The target is a DUF3558 domain-containing protein from Mycobacteriaceae: MTNVKHLVLVMVAGCAVASCQSHAGTASGQQGGSAGAAPSERATAKPIDACSMLSPQDISGLLGVTVQGTSTGKDPQMGDCSWENPATMESISLQISNPGTARNNTLPPPEAGFPDPSKPGPDGMRLLGGGQVEFAAGNRVNTVQVAVLKLSSDQANSAAIDLARKISPQVPT

The starting design is a helical minibinder of 79 residues: NRFERRIKRILRKAKRQSKRIYMMVRNMLINVIQKYGDGGSEAAEEILEKIEDLVEEAEKEGLSDEEFQRRLRYIQAQL

In silico complex, binder last:
Amino acid sequence: MTNVKHLVLVMVAGCAVASCQSHAGTASGQQGGSAGAAPSERATAKPIDACSMLSPQDISGLLGVTVQGTSTGKDPQMGDCSWENPATMESISLQISNPGTARNNTLPPPEAGFPDPSKPGPDGMRLLGGGQVEFAAGNRVNTVQVAVLKLSSDQANSAAIDLARKISPQVPT
Amino acid sequence: NRFERRIKRILRKAKRQSKRIYMMVRNMLINVIQKYGDGGSEAAEEILEKIEDLVEEAEKEGLSDEEFQRRLRYIQAQL
Repeated sequence: MTNVKHLVLVMVAGCAVASCQSHAGTASGQQGGSAGAAPSERATAKPIDACSMLSPQDISGLLGVTVQGTSTGKDPQMGDCSWENPATMESISLQISNPGTARNNTLPPPEAGFPDPSKPGPDGMRLLGGGQVEFAAGNRVNTVQVAVLKLSSDQANSAAIDLARKISPQVPT
Repeated sequence: NRFERRIKRILRKAKRQSKRIYMMVRNMLINVIQKYGDGGSEAAEEILEKIEDLVEEAEKEGLSDEEFQRRLRYIQAQL
């Protein structure tokens, strides 16, 4: 009910805003590496700030400590963030993959003939186990994981689903 | 302890390859600890061995992030 309405409204608004700003980059948008890409345009694209997509309260409510997120990615077309409890190895992690990896905001089907460890989740998400949820947002495949040892598997999955819903409207196209 | 040292060794090997491989491996290792605890059970050690073998294979053969993720999901399915 509320969750479905939030996903629909946010997807439309996020798509419009992210598309206009991300694609309208000025000057030399150089992108690293791959054949066929327009490296110059992508080199000037605004990096994705995945660490801003969850609040300090979202993080401390799950980890039990206040920690700053850190990103290890260098590709401006993607985003990542890891919030890590230095005392326990517990973490929350977020990965935002390349543009266009989830066409029509739909996760691609699992590979045929390949074992699929996932279970279906709400809103077309996939539950990968260990509090790891895969979801489509911004026409991208994205993953959030709640790796908190005191949570049961069901609790970690539910928390990850809730985070995925908060992240979805912020994912640029 | 020995279990912790093995985990740190695996993470170090993953980190020198790429940041995305490092993050995938770290999240998988947390999954192992959630399932089996941190005491180094035989089942946990078997999974750690498979993860380490994959990380070493990726270093030798230069697996793409997508291929690495697929192989890691195979191991995850065994948890």

The site spans target strands carrying polar residues such as Ser82, Glu84, Ser91 and Gln145, along with the nonpolar Met89 and Ala147, and takes in nearby loops and an N-terminal helix. All structures and binding effects described here, however believable, are computed rather than measured. Each trial edits the baseline, meaning the best design so far.

Trial 1 changes arginine 26 to proline in the binder's helix 2 and is predicted to diminish binding. Neither version has a reliable placement on the target, so contacts cannot explain this, though a proline within a helix may disrupt it.

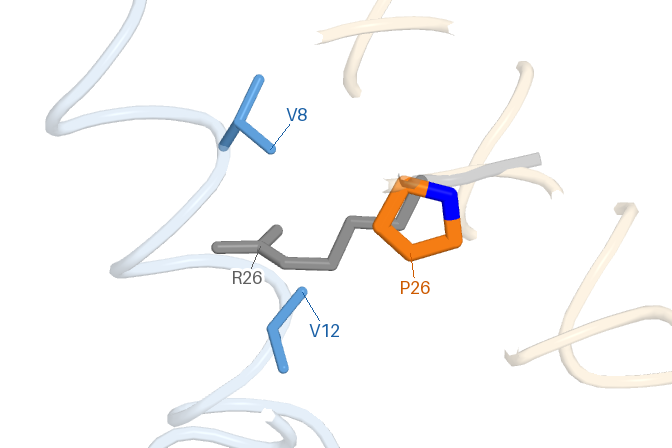
Arginine 26 to proline near target Val8 and Val12, with the old binder overlaid on the new pose, the old side chain gray, the new one orange and target residues blue. Each close-up shows one of several predicted models, with close polar atoms joined by dashes; the text follows the consensus of the predictions, so the two can differ.

Trial 2, arginine 73 to glutamate in helix 4, is also predicted to diminish binding. The charge reverses, but with the binder's position still uncertain, there is no interaction to point to.

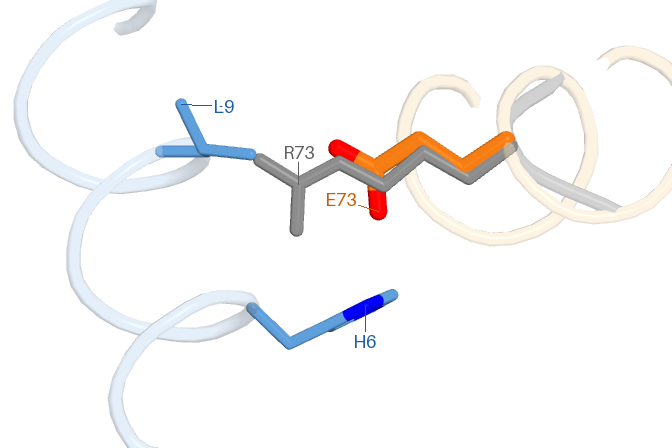
Arginine 73 to glutamate, overlaid near target His6 and Leu9.

In trial 3, changing isoleucine 33 to glutamate is predicted to diminish binding. Helix 2 trades a hydrophobic side chain for a charged one, again with no trustworthy contacts to interpret.

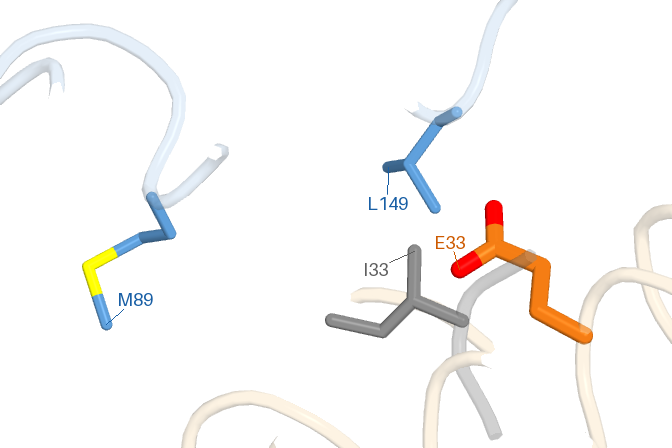
Isoleucine 33 to glutamate, with target Met89 and Leu149.

Trial 4 takes alanine 77 to lysine in helix 4, and the prediction is diminished binding. The longer, positive side chain leaves the docking unresolved, and the starting design remains the baseline.

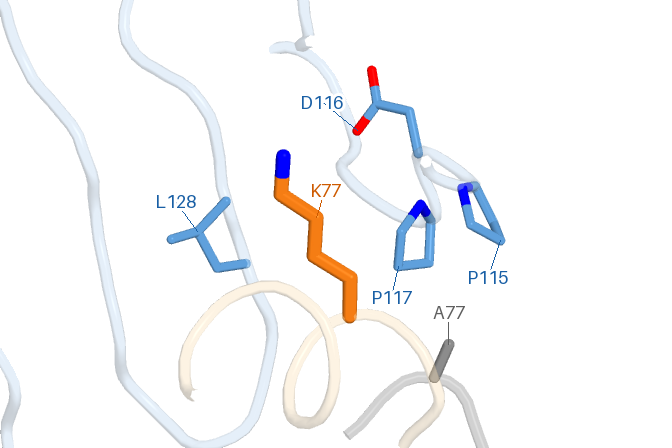
Alanine 77 to lysine, with target Pro115, Pro117 and Leu128.

Trial 5, lysine 19 to proline, is predicted to boost binding greatly. The binder now settles into a definite position, with its Pro19 against target Thr72. Proline restricts the backbone and is often comfortable near the beginning of a helix, so it may help set the start of helix 2. This design becomes the baseline.

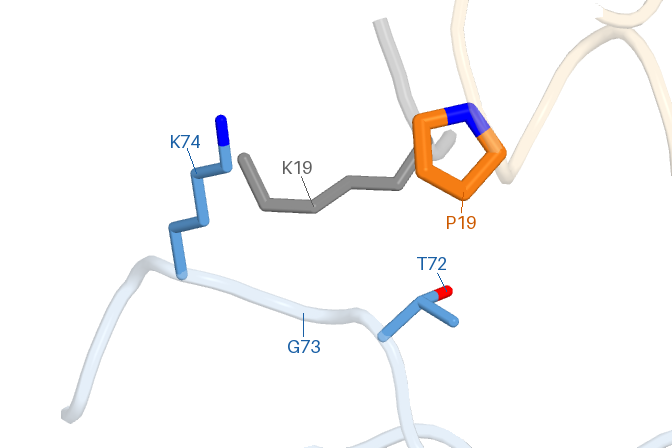
Lysine 19 to proline, with target Thr72, Gly73 and Lys74.

Trial 6 changes glutamine 34 to lysine in helix 2, which is predicted to boost binding and is kept. Glutamine rests against target Leu149 and hydrogen bonds to the backbone of Val148. Lysine does both and also reaches the backbone of target Leu151, plausibly because its long, positive side chain suits a loop's carbonyl oxygens. Elsewhere, binder Gln76 gains a hydrogen bond to the backbone of target Leu128.

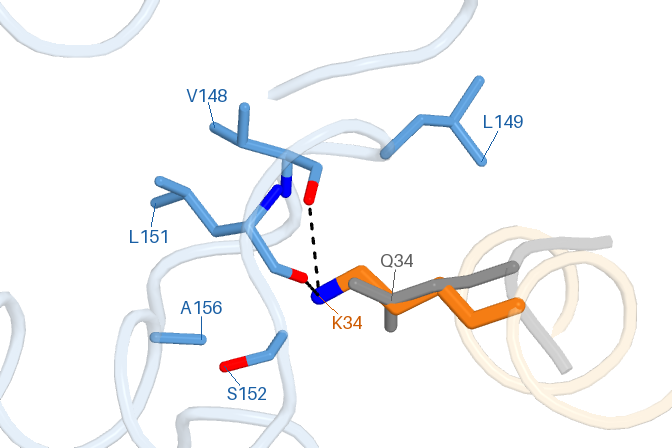
Glutamine 34 to lysine, with target Val148, Leu149 and Leu151.

Glutamine 76 to glutamate, in trial 7, is predicted to diminish binding. From helix 4, glutamine hydrogen bonds to the target backbone at Leu128 and Gly129, whereas glutamate only grazes Gly129 and Gly130. The two are similar in shape, so the likely problem is the loss of the amide's hydrogen bond donor.

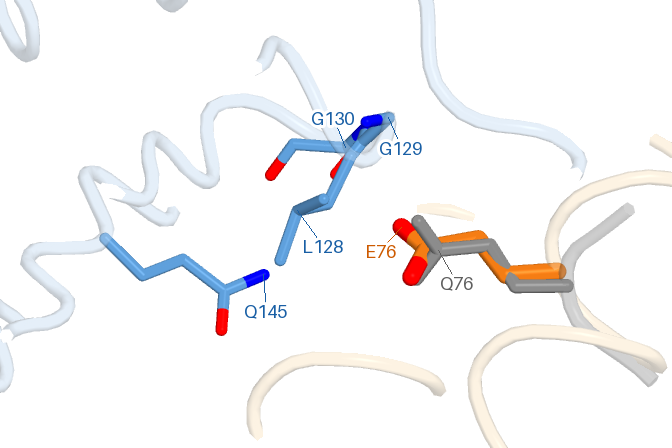
Glutamine 76 to glutamate, with target Leu128, Gly129 and Gly130.

Trial 8 combines asparagine 27 to threonine with arginine 73 to threonine, and the pair is predicted to diminish binding. In helix 2, Asn27 hydrogen bonds to target Ser91, Ser93 and Gln145, while the shorter threonine retains only the Ser91 bond. Binder Thr73 keeps arginine's contact with target Leu128 and adds Pro117. The lost bonds are a reasonable suspect, but the whole binder shifts and the edits cannot be judged separately.

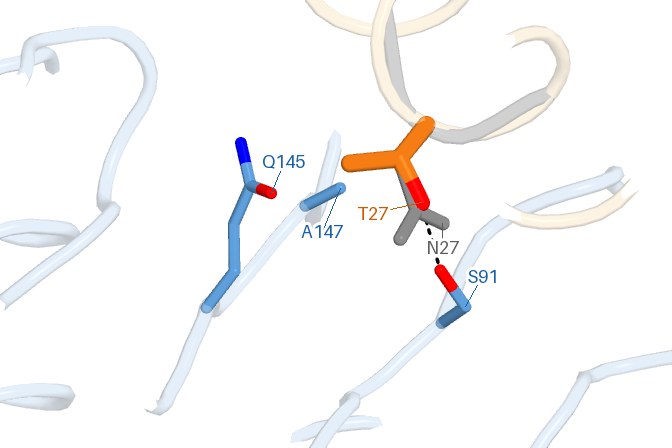
Asparagine 27 to threonine, overlaid near target Ser91, Gln145 and Ala147.

Trial 9 trims isoleucine 30 to valine in helix 2, for a predicted boost in binding. Valine stays against target Met89, Ala147 and Leu149 but gives up Glu90, while binder Gln69 gains a hydrogen bond to target Gln95. The smaller side chain may sit more easily on this hydrophobic patch in the present design. Val30 joins the baseline.

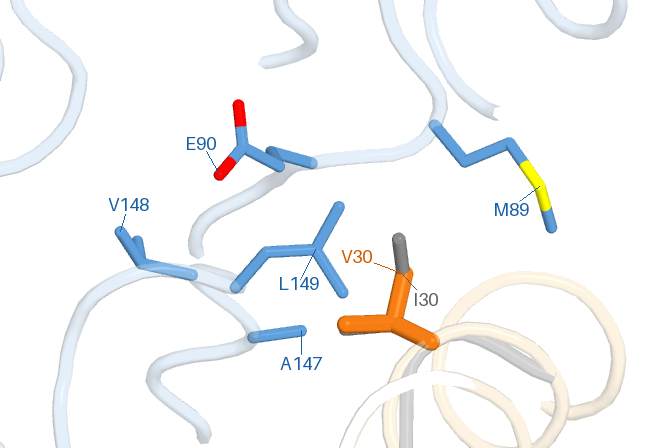
Isoleucine 30 to valine, overlaid near target Met89, Ala147 and Leu149.

In trial 10, lysine 8 to glutamate leaves predicted binding about the same. Neither side chain makes lasting contact with the target from helix 1 in this comparison, which may be why the charge reversal is tolerated. The baseline keeps lysine.

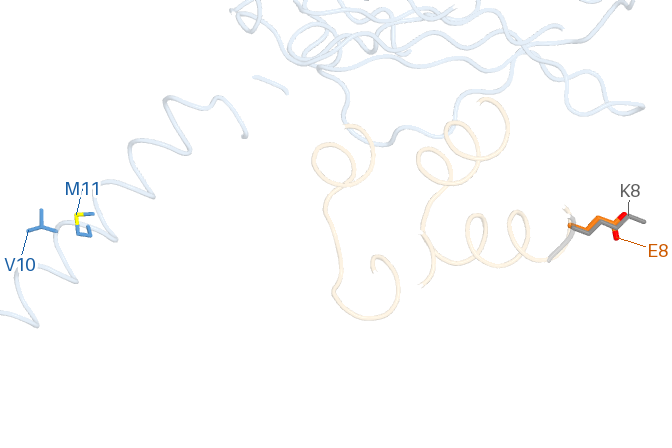
Lysine 8 to glutamate, with target Val10 and Met11.

Trial 11 changes methionine 23 to valine and methionine 24 to aspartate, which together are predicted to boost binding. In helix 2, Met23 lies against target Ser93 and Gln95, and Met24 brushes that same glutamine. Afterward, Val23 only skims target Ser82 and Ser93, and Asp24 has no regular partner.

Elsewhere, binder Tyr74 engages target Pro115 and Pro117, although some contacts with target Met89 and a salt bridge to Glu134 disappear. Removing bulk may let the helices settle differently, but neither edit can take the credit alone. Both carry forward.

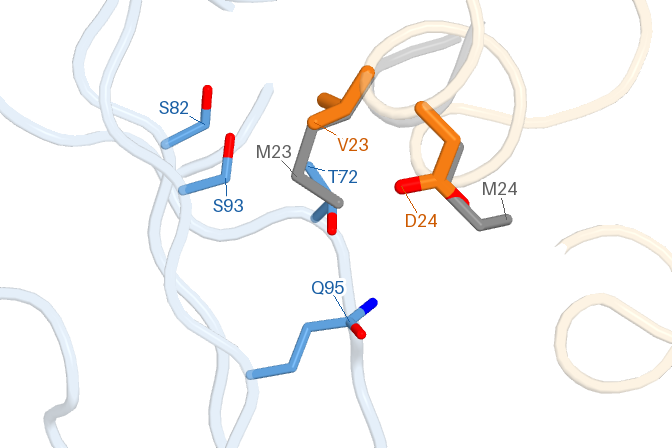
Methionine 23 to valine and methionine 24 to aspartate, with target Ser82, Ser93 and Gln95.

Trial 12, valine 23 to histidine, is predicted to diminish binding sharply. Where valine makes only light contact, histidine presses against target Ser82 and hydrogen bonds to Glu84. However, binder Arg26 trades its bonds to target Ser82 and Ser91 for bonds to the nearby target backbone. The ring may crowd this part of the interface, a reminder that new contacts can come at a cost.

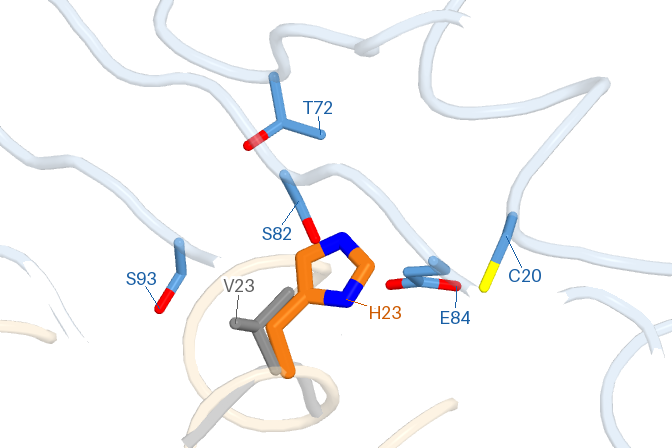
Valine 23 to histidine, with target Ser82, Glu84 and Ser93.

Trial 13 takes arginine 73 to proline, with essentially no predicted change in binding. Contact moves from target Leu128 to Pro117, and the binder's neighboring Arg70 and Tyr74 lose some packing. The contacts do not explain why helix 4 tolerates a proline, and the edit is not kept.

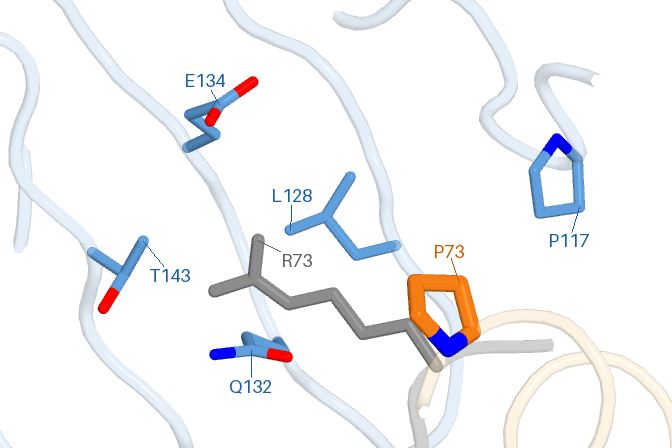
Arginine 73 to proline, with target Pro117 and Leu128.

Changing tyrosine 22 to alanine in trial 14 is predicted to leave binding much as it was. Tyrosine hydrogen bonds from helix 2 to target Glu84, while alanine makes no consistent contact. That bond appears dispensable, perhaps because water can replace it. The baseline is unchanged.

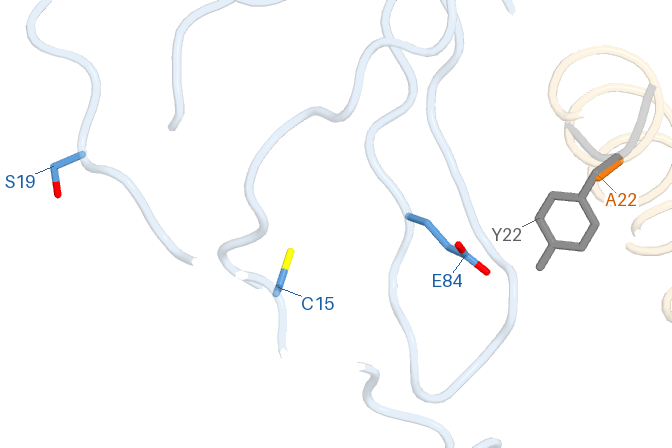
Tyrosine 22 to alanine, with target Cys15, Ser19 and Glu84.

With arginine 70 to asparagine in trial 15, predicted binding again holds level. Arginine forms a salt bridge from helix 4 to target Glu111, which the short, neutral asparagine hardly reaches. The charge pair seems to add little, and the baseline stays as it is.

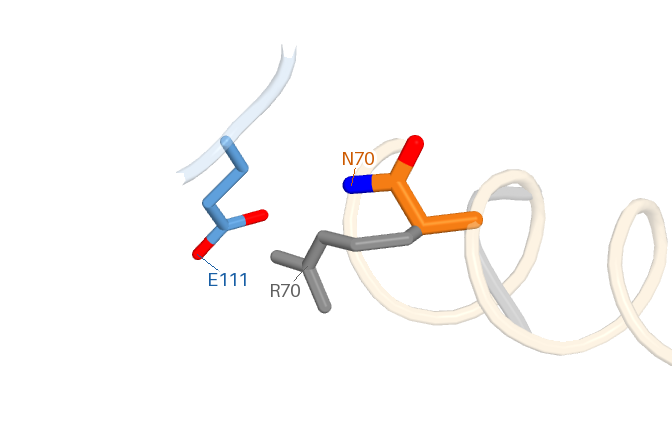
Arginine 70 to asparagine, with target Glu111.

Trial 16 pairs arginine 26 to asparagine with aspartate 65 to leucine and is predicted to boost binding. Arginine hydrogen bonds to target Ser82 and Ser91 and forms a salt bridge with Glu84. Asparagine gives these up, stays against target Met89 and bonds to its backbone. In helix 4, Leu65 lightly meets target Gln95, where aspartate had no stable contact. Binder Val23 also nestles against target Ser82, suggesting a closer fit, though either edit could be responsible. Both are kept.

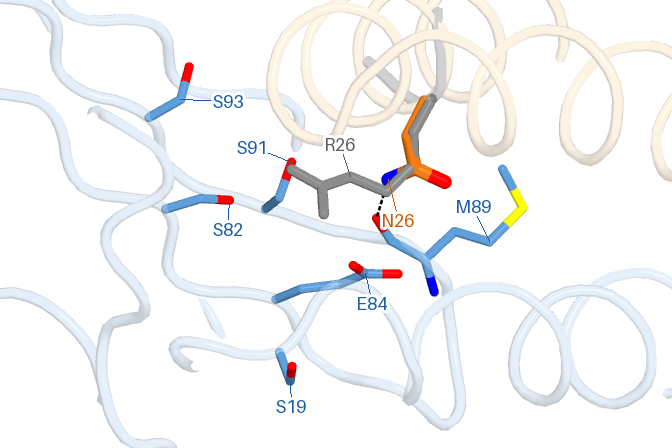
Arginine 26 to asparagine, with target Ser82, Glu84, Met89 and Ser91.

Trial 17 returns valine 30 to isoleucine, and binding is predicted to stay about the same. Both side chains now contact target Met89, Glu90, Ala147 and Leu149. Valine remains in the baseline, but its earlier advantage seems to depend on the surrounding residues.

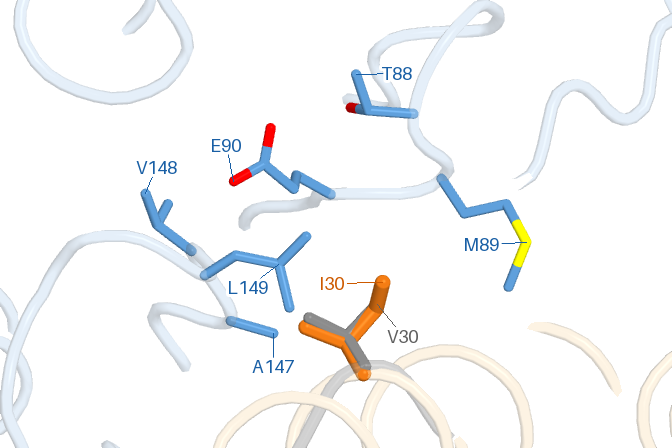
Valine 30 to isoleucine, with target Met89, Glu90, Ala147 and Leu149.

Trial 18, isoleucine 7 to methionine in helix 1, has no appreciable predicted effect on binding. Methionine loses isoleucine's contact with target Leu7, while binder Leu29 gains one with target Met89. These changes may offset each other or simply matter little, and the edit is set aside.

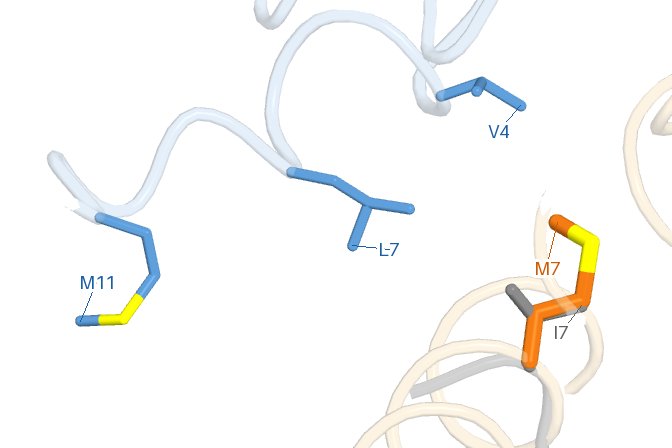
Isoleucine 7 to methionine, with target Val4, Leu7 and Met11.

The best design overall comes from trial 16, carries Pro19, Val23, Asp24, Asn26, Val30, Lys34 and Leu65, and is predicted to bind far better than the start: NRFERRIKRILRKAKRQSPRIYVDVNNMLVNVIKKYGDGGSEAAEEILEKIEDLVEEAEKEGLSLEEFQRRLRYIQAQL

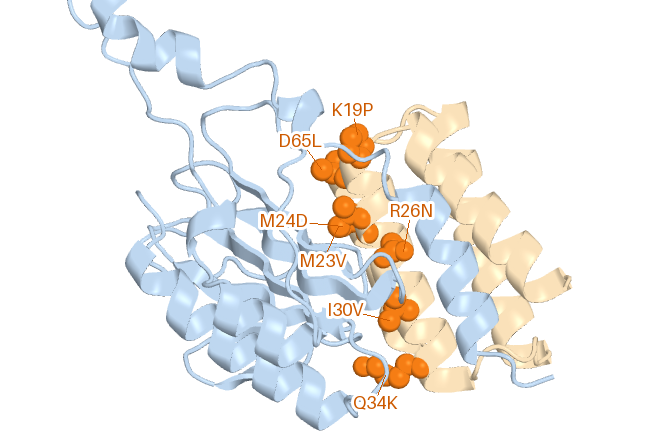
The final complex, with the target pale blue, the binder pale orange and side chains that differ from the start as orange spheres.

For this target, the predictions favor an interface carried by the binder's helices 2 and 4. Along helix 2, they favor proline at 19, a compact side chain at 23, valine or isoleucine at 30 for the target's Met89, Ala147 and Leu149 patch, and lysine at 34 to reach the target's loop backbone. Asparagines at 26 and 27 supply hydrogen bonds to the target's strands, although the evidence for them, as for Asp24 and Leu65, comes from paired edits. On helix 4, position 76 appears to need a hydrogen bond donor such as glutamine, while the binder's Arg70 salt bridge looks optional.

The predictions argue against a bulky histidine at 23 and glutamate at 76, and against threonines at 27 and 73 together. In the starting design, at least, they also disfavor proline at 26, glutamate at 33 or 73, and lysine at 77.